# Substitutions in a minibinder against a Nif11 domain-containing protein

Our target was a Nif11 domain-containing protein from Cyanobacteriota.

Target sequence: MSKENALSFLQQAAADPELKSQVQGAEQASDLINLGETQGYAFSPDHVREAIPELKAQRSFFGDLVEAILELFSPNHDNYPATGVQPFSGDAPHR

Starting minibinder: SAAARFRRRKRRLIRIVRRIVEEFLRRNGLEDDEEARRRLERVVRRLERAPPESNDEFARMYFIIKLYLFEEDLERIARRARRRRGRRRAQ

Backbone model:
Amino acid sequence: MSKENALSFLQQAAADPELKSQVQGAEQASDLINLGETQGYAFSPDHVREAIPELKAQRSFFGDLVEAILELFSPNHDNYPATGVQPFSGDAPHR
Amino acid sequence: SAAARFRRRKRRLIRIVRRIVEEFLRRNGLEDDEEARRRLERVVRRLERAPPESNDEFARMYFIIKLYLFEEDLERIARRARRRRGRRRAQ
């Protein structure tokens, strides 16, 4: 169970039309974990999160979409990457 | 409140998705490609239906994975369209 397993599974899904269709057609997030196990990959949701920067690096226009998704669903900006631009850098106390 | 803020962010995300994908389509001559348009609208409908509270960390990752695979779909469609245009140019 690892980030590498999650990454390998997703790369296989991108290359395998049948697996890609199964991932795109799944209705529940847990279906992704089950599909991974069927293909011999064990991973958790956190491993998927950790794999996303590498997926982003593989696709140039996709990166802006990934950042927008992470921003939408992030409860906070707690784990902003160091490369993330803070236009004002005034992240003072808890405001 | 948090729900209202999430809905506003969702609308913004949808606009960003449309803008980025439509730019890709324009660059590849796919502005009128029905398959590419249909796949874009499917992604948008998924985002519109995303509820704020059931969209925990795994649901977020699932949307990102679908976008990753969606980009591969668009690249496949673009390769196919280039072959069609090449055929027309050659006669």
């Amino acid at each position: 169970m690892s980030k590498e397993n999650a990454l390998s599974f997703l790369q296989q899904a991108a290359a395998d039309p049948e697996l890609k269709s199964q991932v795109q057609g799944a209705e529940q997030a847990s279906d992704l974990i089950n599909l991974g196990e069927t293909q011999g990959y064990a991973f958790s949701p956190d491993h998927v999160r950790e794999a996303i920067p590498e997926l982003k690096a593989q696709r140039s226009f996709f990166g802006d979409l990934v950042e927008a998704i992470l921003e939408l669903f992030s409860p906070n900006h707690d784990n902003y990457p160091a490369t993330g631009v803070q236009p004002f850098s005034g992240d003072a106390p808890h405001r | 409140s948090a729900a209202a803020r999430f809905r506003r962010r969702k609308r913004r995300l949808i606009r960003i998705v449309r803008r980025i994908v439509e730019e890709f389509l324009r660059r590849n001559g796919l502005e009128d490609d029905e398959e590419a348009r249909r796949r874009l609208e499917r992604v948008v409908r998924r985002l519109e239906r995303a509820p704020p509270e059931s969209n925990d960390e795994f649901a977020r990752m699932y949307f990102i994975i679908k976008l990753y695979l969606f980009e591969e779909d668009l690249e496949r469609i673009a390769r196919r369209a280039r072959r069609r245009r090449g055929r027309r140019r050659a006669q």

Every structure we discuss was modelled by computer, and every binding outcome was predicted from those models rather than measured.

## 1. R46→Y

We began in the binder's second helix with R46→Y, which ranked worse than the starting design. The arginine had made no consistent contact with the target, yet the tyrosine variant could not be placed reliably. The contacts did not explain this result, and R46 stayed.

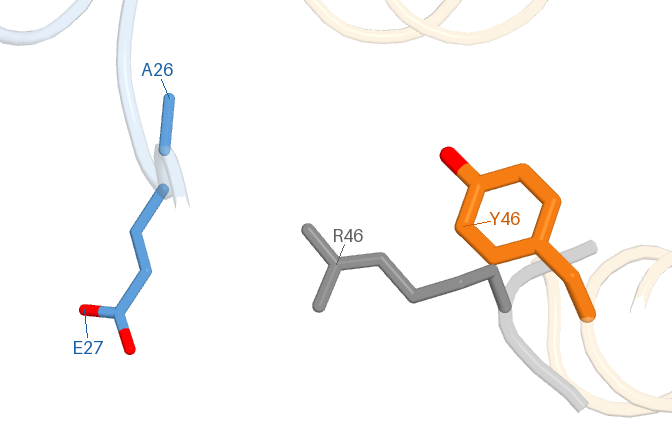
Binder substitution R46→Y, with the old side chain in gray, the new one in orange, and target residues A26 and E27 in blue. The close-ups each come from a single predicted structure, whose polar contacts are dashed; only those that persist from model to model count as bonds in the text.

## 2. R9→P

Next came R9→P, in the binder's first helix, and it was predicted to be deleterious. The arginine had only grazed target E71, L72 and S74, but with proline the binding arrangement became uncertain. Proline lacks the backbone hydrogen-bond donor that a helix uses, so it may have disturbed the fold.

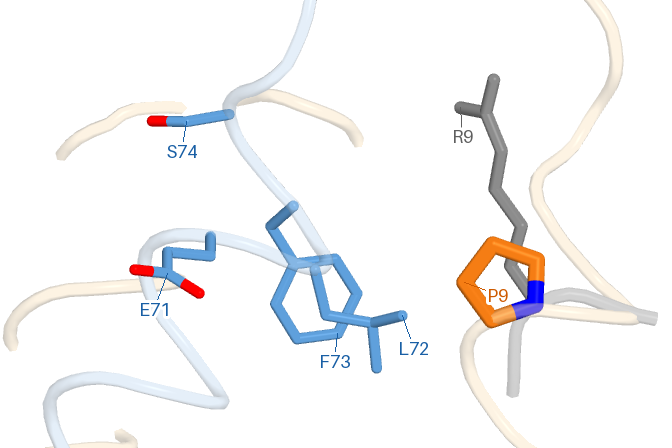
Binder R9→P beside target E71, L72, F73 and S74.

## 3. R9→F

At the same position, R9→F also lowered predicted affinity, and again no dependable complex emerged. Phenylalanine fits a helix much more readily than proline, so helix breaking could not account for both results. Perhaps the arginine's charge or flexibility mattered at this edge of the interface. It stayed in place.

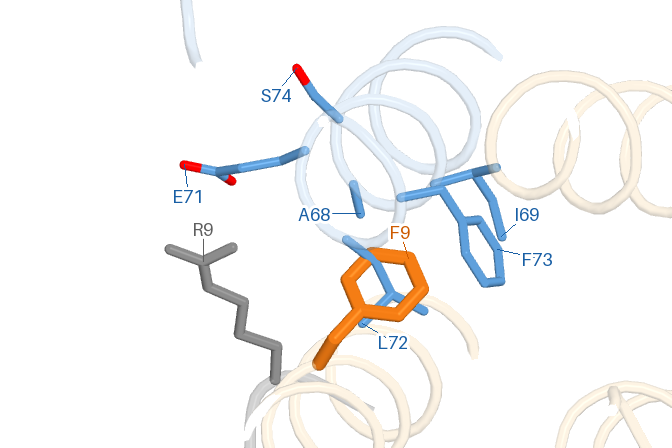
The R9→F variant laid onto the earlier design's pose, near target A68, I69, E71, L72, F73 and S74.

## 4. Y68→L

Moving to the binder's third helix, Y68→L ranked worse. The tyrosine had nestled among target L10, A14, L55, R59 and F62, whereas the leucine variant found no convincing placement. Leucine is hydrophobic too, but it probably lacked the reach and broad ring needed to fill this pocket.

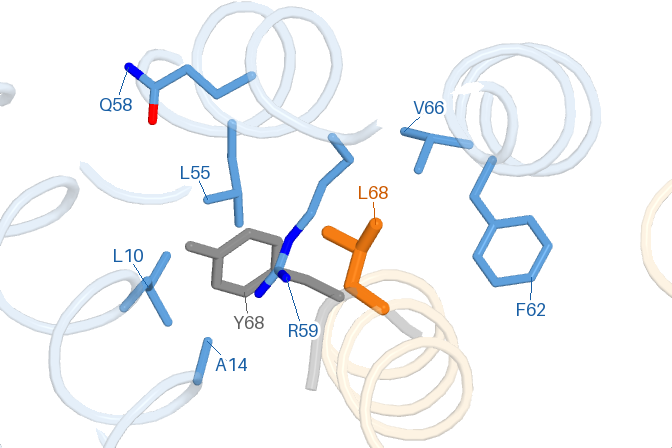
Binder Y68→L among target L10, A14, L55, R59 and F62.

## 5. I20→W

Back in the first helix, I20→W gave lower predicted affinity. The isoleucine had rested against target F61, D64 and L65; with tryptophan, the binder's position was unresolved. The much larger side chain may have crowded a place where the two proteins already met closely.

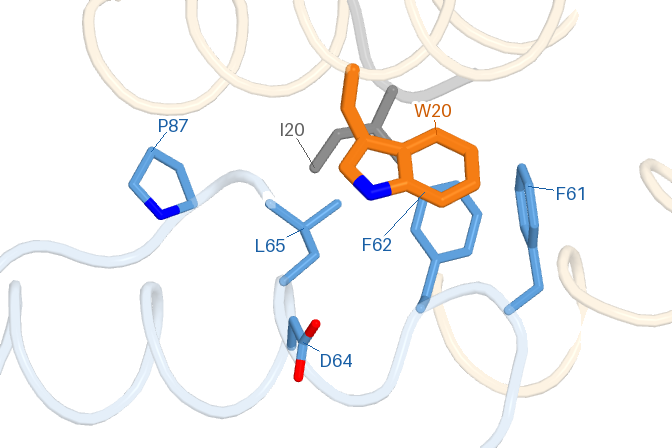
Binder I20→W facing target F61, F62, D64 and L65.

## 6. L69→F

The substitution L69→F, in the third helix, was predicted to be neutral. Phenylalanine met the same target residues as leucine: A13, A14, K20, V23 and Q24. Although some contacts shifted elsewhere, this patch seemed to accept a larger hydrophobic group without rewarding it. The starting sequence remained the best design so far.

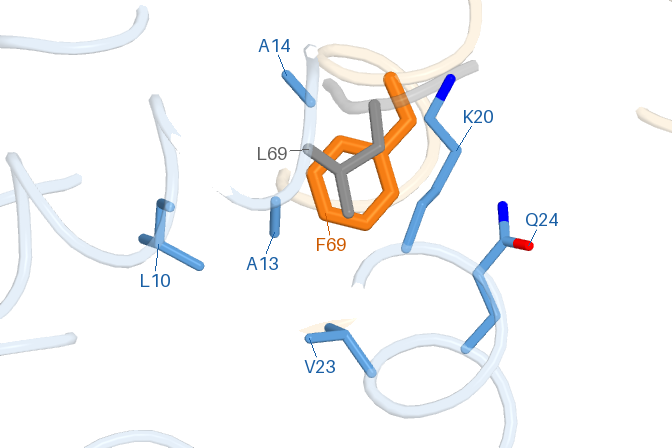
Binder L69→F with target A13, A14, K20, V23 and Q24.

## 7. F58→A

Then came F58→A, early in the third helix, and it ranked far better. The phenylalanine had lain against target A29, S30, I33 and P45, while alanine only brushed A29 and P45.

Why might less contact help? Binder M61, one helical turn away, left target R49 and reached target A29, suggesting that the ring had occupied space the methionine could use better. Binder R9 also gained a salt bridge to target D78, although binder E57 came near the like charge of target D46. The gain may have reflected this wider resettling, and F58→A was carried forward.

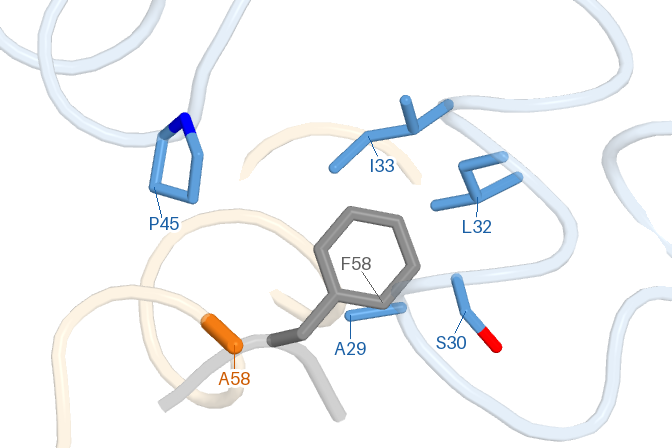
Binder F58→A against target A29, S30, L32, I33 and P45.

## 8. E72→S

On that new background, E72→S, further along the third helix, left predicted affinity about the same. Glutamate had touched target A14 and R59 and formed a salt bridge with target K20. Serine made just a hydrogen bond to that lysine. A full charge therefore seemed dispensable here, but without a gain, E72 stayed.

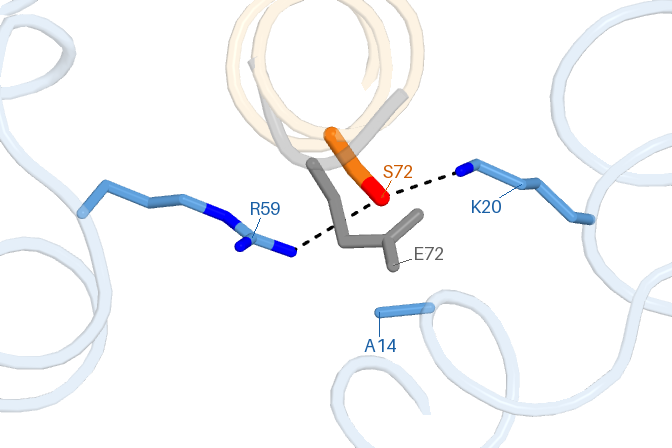
Binder E72→S near target A14, K20 and R59.

## 9. F63→M

In this step, F63→M in the third helix ranked worse than the best design so far. The ring had pressed against target I69 and F73, while methionine made only glancing contact with I69. Binder R60 also lost its hydrogen bond to the backbone of target F73. A rigid aromatic face probably covered this hydrophobic patch better than a flexible chain.

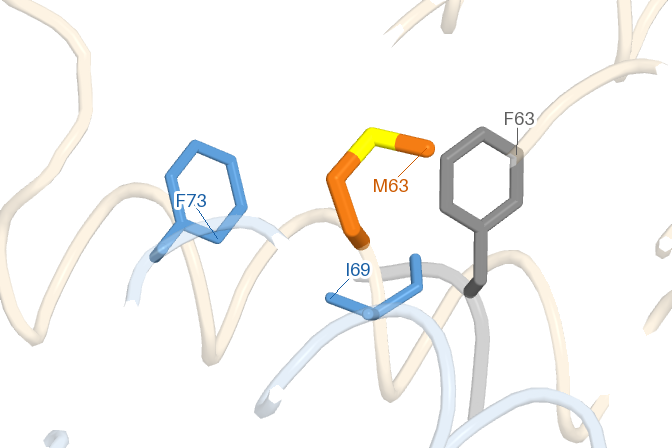
Binder F63→M beside target I69 and F73.

## 10. I65→V

Shortening a nearby side chain with I65→V was predicted to be neutral. Isoleucine had contacted target L10, L32 and V48; valine kept L10 and L32 but no longer reached V48. Both are branched and hydrophobic, which apparently sufficed. The binder kept I65.

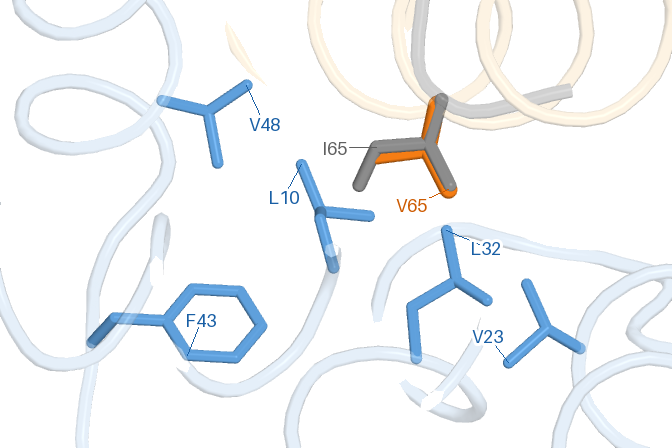
Binder I65→V among target L10, V23, L32, F43 and V48.

## 11. Y62→R

With Y62→R, also in the third helix, predicted affinity was far lower. The tyrosine had hydrogen-bonded to the backbone of target A26 and lain along target A26, E27, Q28, A29 and L32. The arginine variant had no trustworthy binding arrangement. A flexible, charged side chain was likely a poor replacement for a ring where this target loop ran into a helix.

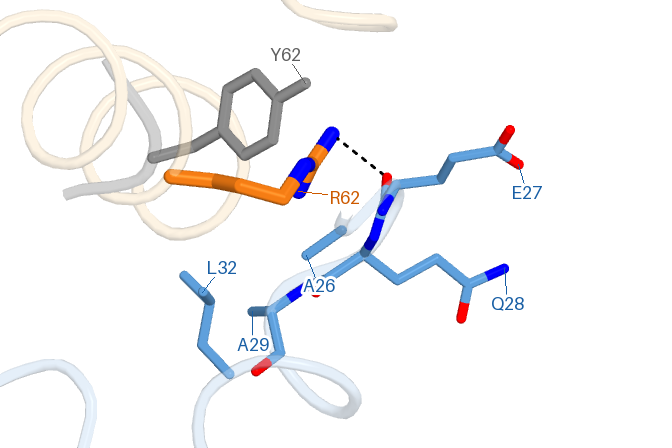
Binder Y62→R at target A26, E27, Q28, A29 and L32.

## 12. Y62→Q

An uncharged replacement at that position, Y62→Q, ranked worse than the best design so far. Glutamine preserved the hydrogen bond to the target A26 backbone and still touched target Q28 and L32, but lost the packing against A26, E27 and A29. The hydrogen bond alone apparently could not stand in for the ring's surface.

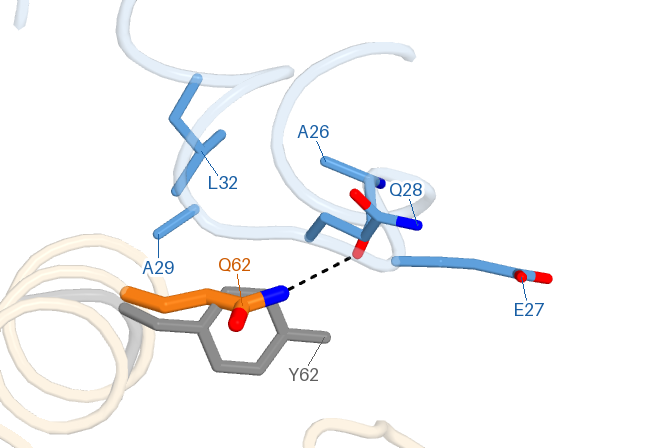
Binder Y62→Q alongside target A26, E27, Q28, A29 and L32.

## 13. Y62→N

The shorter amide, Y62→N, was likewise predicted to be deleterious. Asparagine reached only target L32 and made no hydrogen bond to the target loop. Taken together, the three replacements suggested that this site favored tyrosine's combination of a broad ring and a polar tip, and binder Y62 remained.

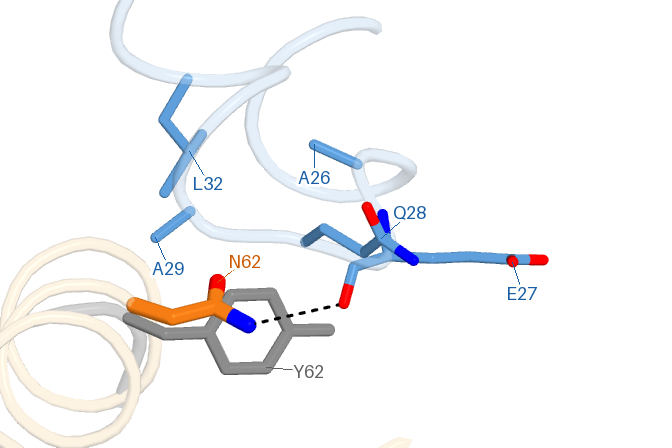
Binder Y62→N with target A26, E27, Q28, A29 and L32.

## 14. M61→Y

Next door, M61→Y ranked far worse. Methionine had fitted among target A29, I33, F43, P45 and V48. Tyrosine kept P45 and V48 but otherwise met target R49 and I52, much as the methionine had before step 7. The rigid ring presumably could not follow the flexible chain into its hydrophobic recess. Binder E72 also switched its salt bridge from target K20 to R59.

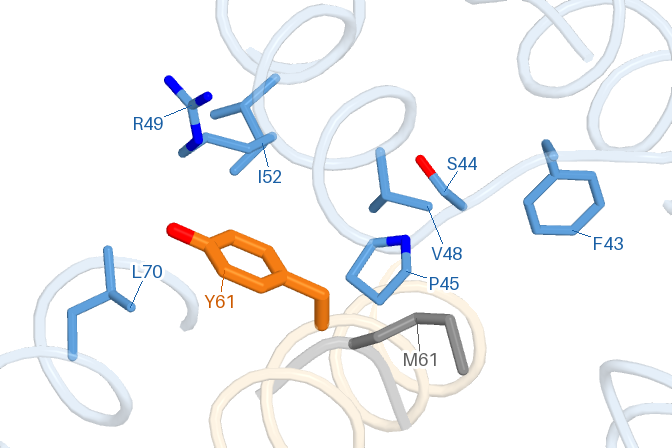
Binder M61→Y near target F43, P45, V48, R49 and I52.

## 15. L74→Y

Later in the third helix, L74→Y was predicted to be strongly deleterious. Leucine had touched only target F61, yet the tyrosine variant could not be positioned with confidence. Its extra bulk or polar hydroxyl may have upset the packing around that target ring, though the contacts alone did not explain so large an effect.

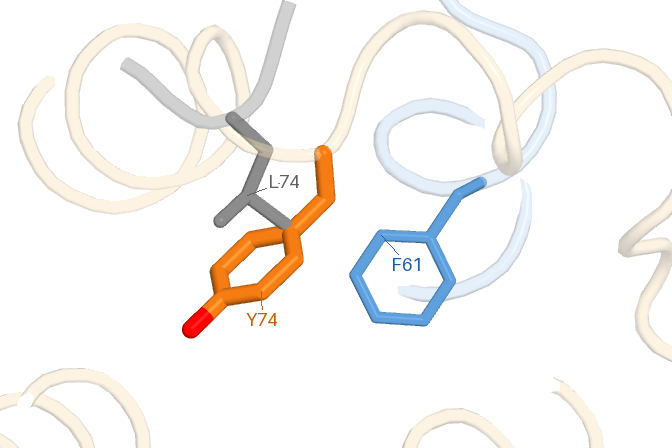
Binder L74→Y next to target F61.

## 16. R60→I

Returning to the early part of the third helix, R60→I gave far higher predicted affinity. Arginine had leaned on target L70 and F73 and hydrogen-bonded to the F73 backbone. Isoleucine gave up that bond, kept both packing partners and added target I69. Binder R9 and L13 also gained contact with target F73, and binder R12 with target L72, while some packing was lost elsewhere.

A compact nonpolar side chain probably suited this greasy surface better than a charge, which is costly to remove from water. R60→I joined F58→A in the best design so far.

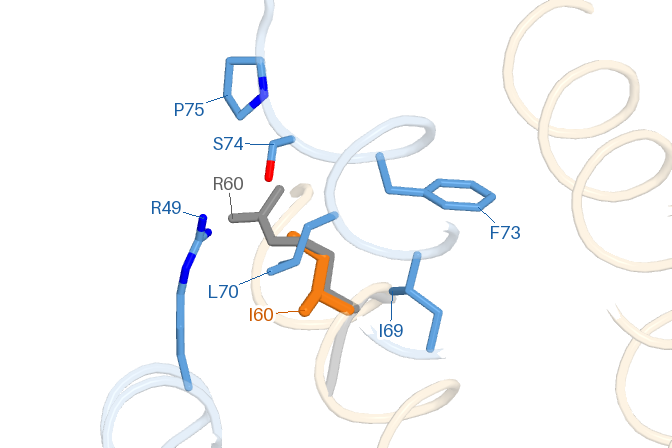
Binder R60→I facing target R49, I69, L70 and F73.

## 17. I64→T

One helical turn along, I64→T ranked about the same as that design. Isoleucine had contacted target V48, I52 and I69, and the smaller, more polar threonine retained only V48. Meanwhile, binder V17 reached target L65, and binder E71 gained a hydrogen bond to the backbone of target F61. Those shifts may have offset the loss. The binder kept I64.

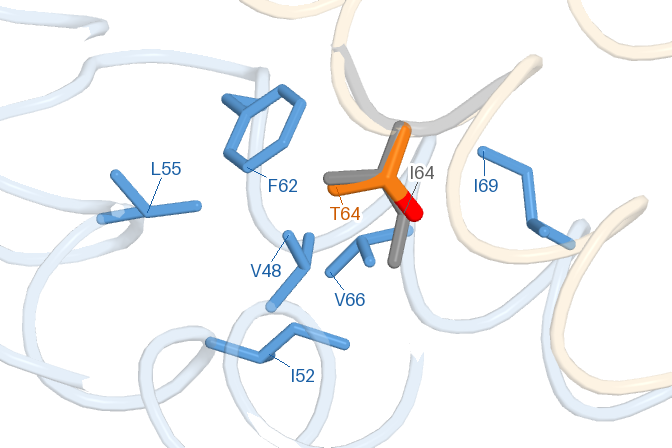
Binder I64→T among target V48, I52, L55, F62, V66 and I69.

## 18. V21→A

In the first helix, V21→A left predicted affinity essentially unchanged. Valine had touched target F61, whereas alanine had no lasting target contact. Binder E71 again gained a hydrogen bond to the backbone of target F61. With other binder side chains also around that ring, the valine seemed dispensable, but the substitution was not carried forward.

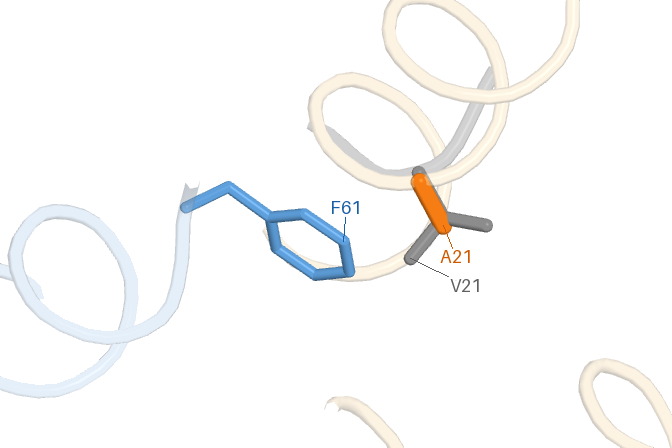
Binder V21→A beside target F61.

## The final design

The best design overall carried F58→A + R60→I. It ranked far better than the start, and its interface was predicted with confidence.

Final sequence: SAAARFRRRKRRLIRIVRRIVEEFLRRNGLEDDEEARRRLERVVRRLERAPPESNDEAAIMYFIIKLYLFEEDLERIARRARRRRGRRRAQ

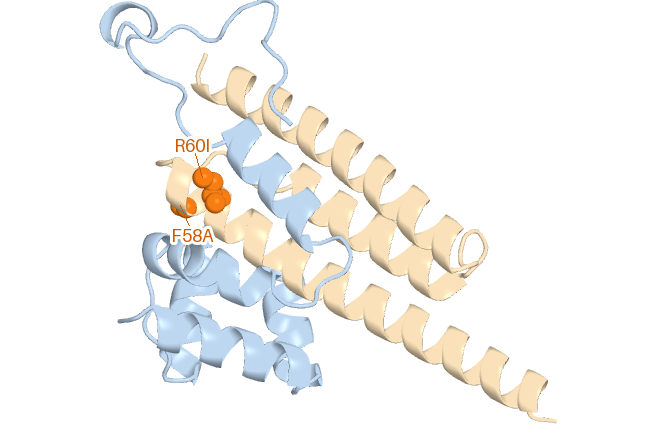
The whole final complex, with the target in pale blue, the binder in pale orange, and the side chains changed by F58→A + R60→I as orange spheres.

## What this target wanted from a binder

The predictions favored a largely hydrophobic face on the binder's third helix, with side-chain shape matched to each site. They preferred a small residue at 58, a branched nonpolar one at 60 against target I69, L70 and F73, and a flexible methionine at 61 reaching toward target I33 and F43. Aromatic rings outranked the replacements tried at binder 62, along the target's A26 loop; at binder 63, against target I69 and F73; and at binder 68, between target L10, L55 and F62.

There was more latitude at binder 21, 64, 65, 69 and 72, where the substitutions tried were predicted to be neutral. In the final model, the first helix covered target F61, L65, L72 and F73, while binder E71, E72 and D73 offered negative charges to target R59 and K20, although of those three only E72 was varied.

What the predictions disfavored was a larger aromatic at binder 20, 61 or 74, the loss of the rings at 62, 63 or 68, and the replacements tried for binder R9 and R46, peripheral as those had looked. Above all, they seemed to reward fit over the sheer amount of contact: one large predicted gain came with removing an interface ring, and the other with trading a hydrogen bond for hydrophobic packing.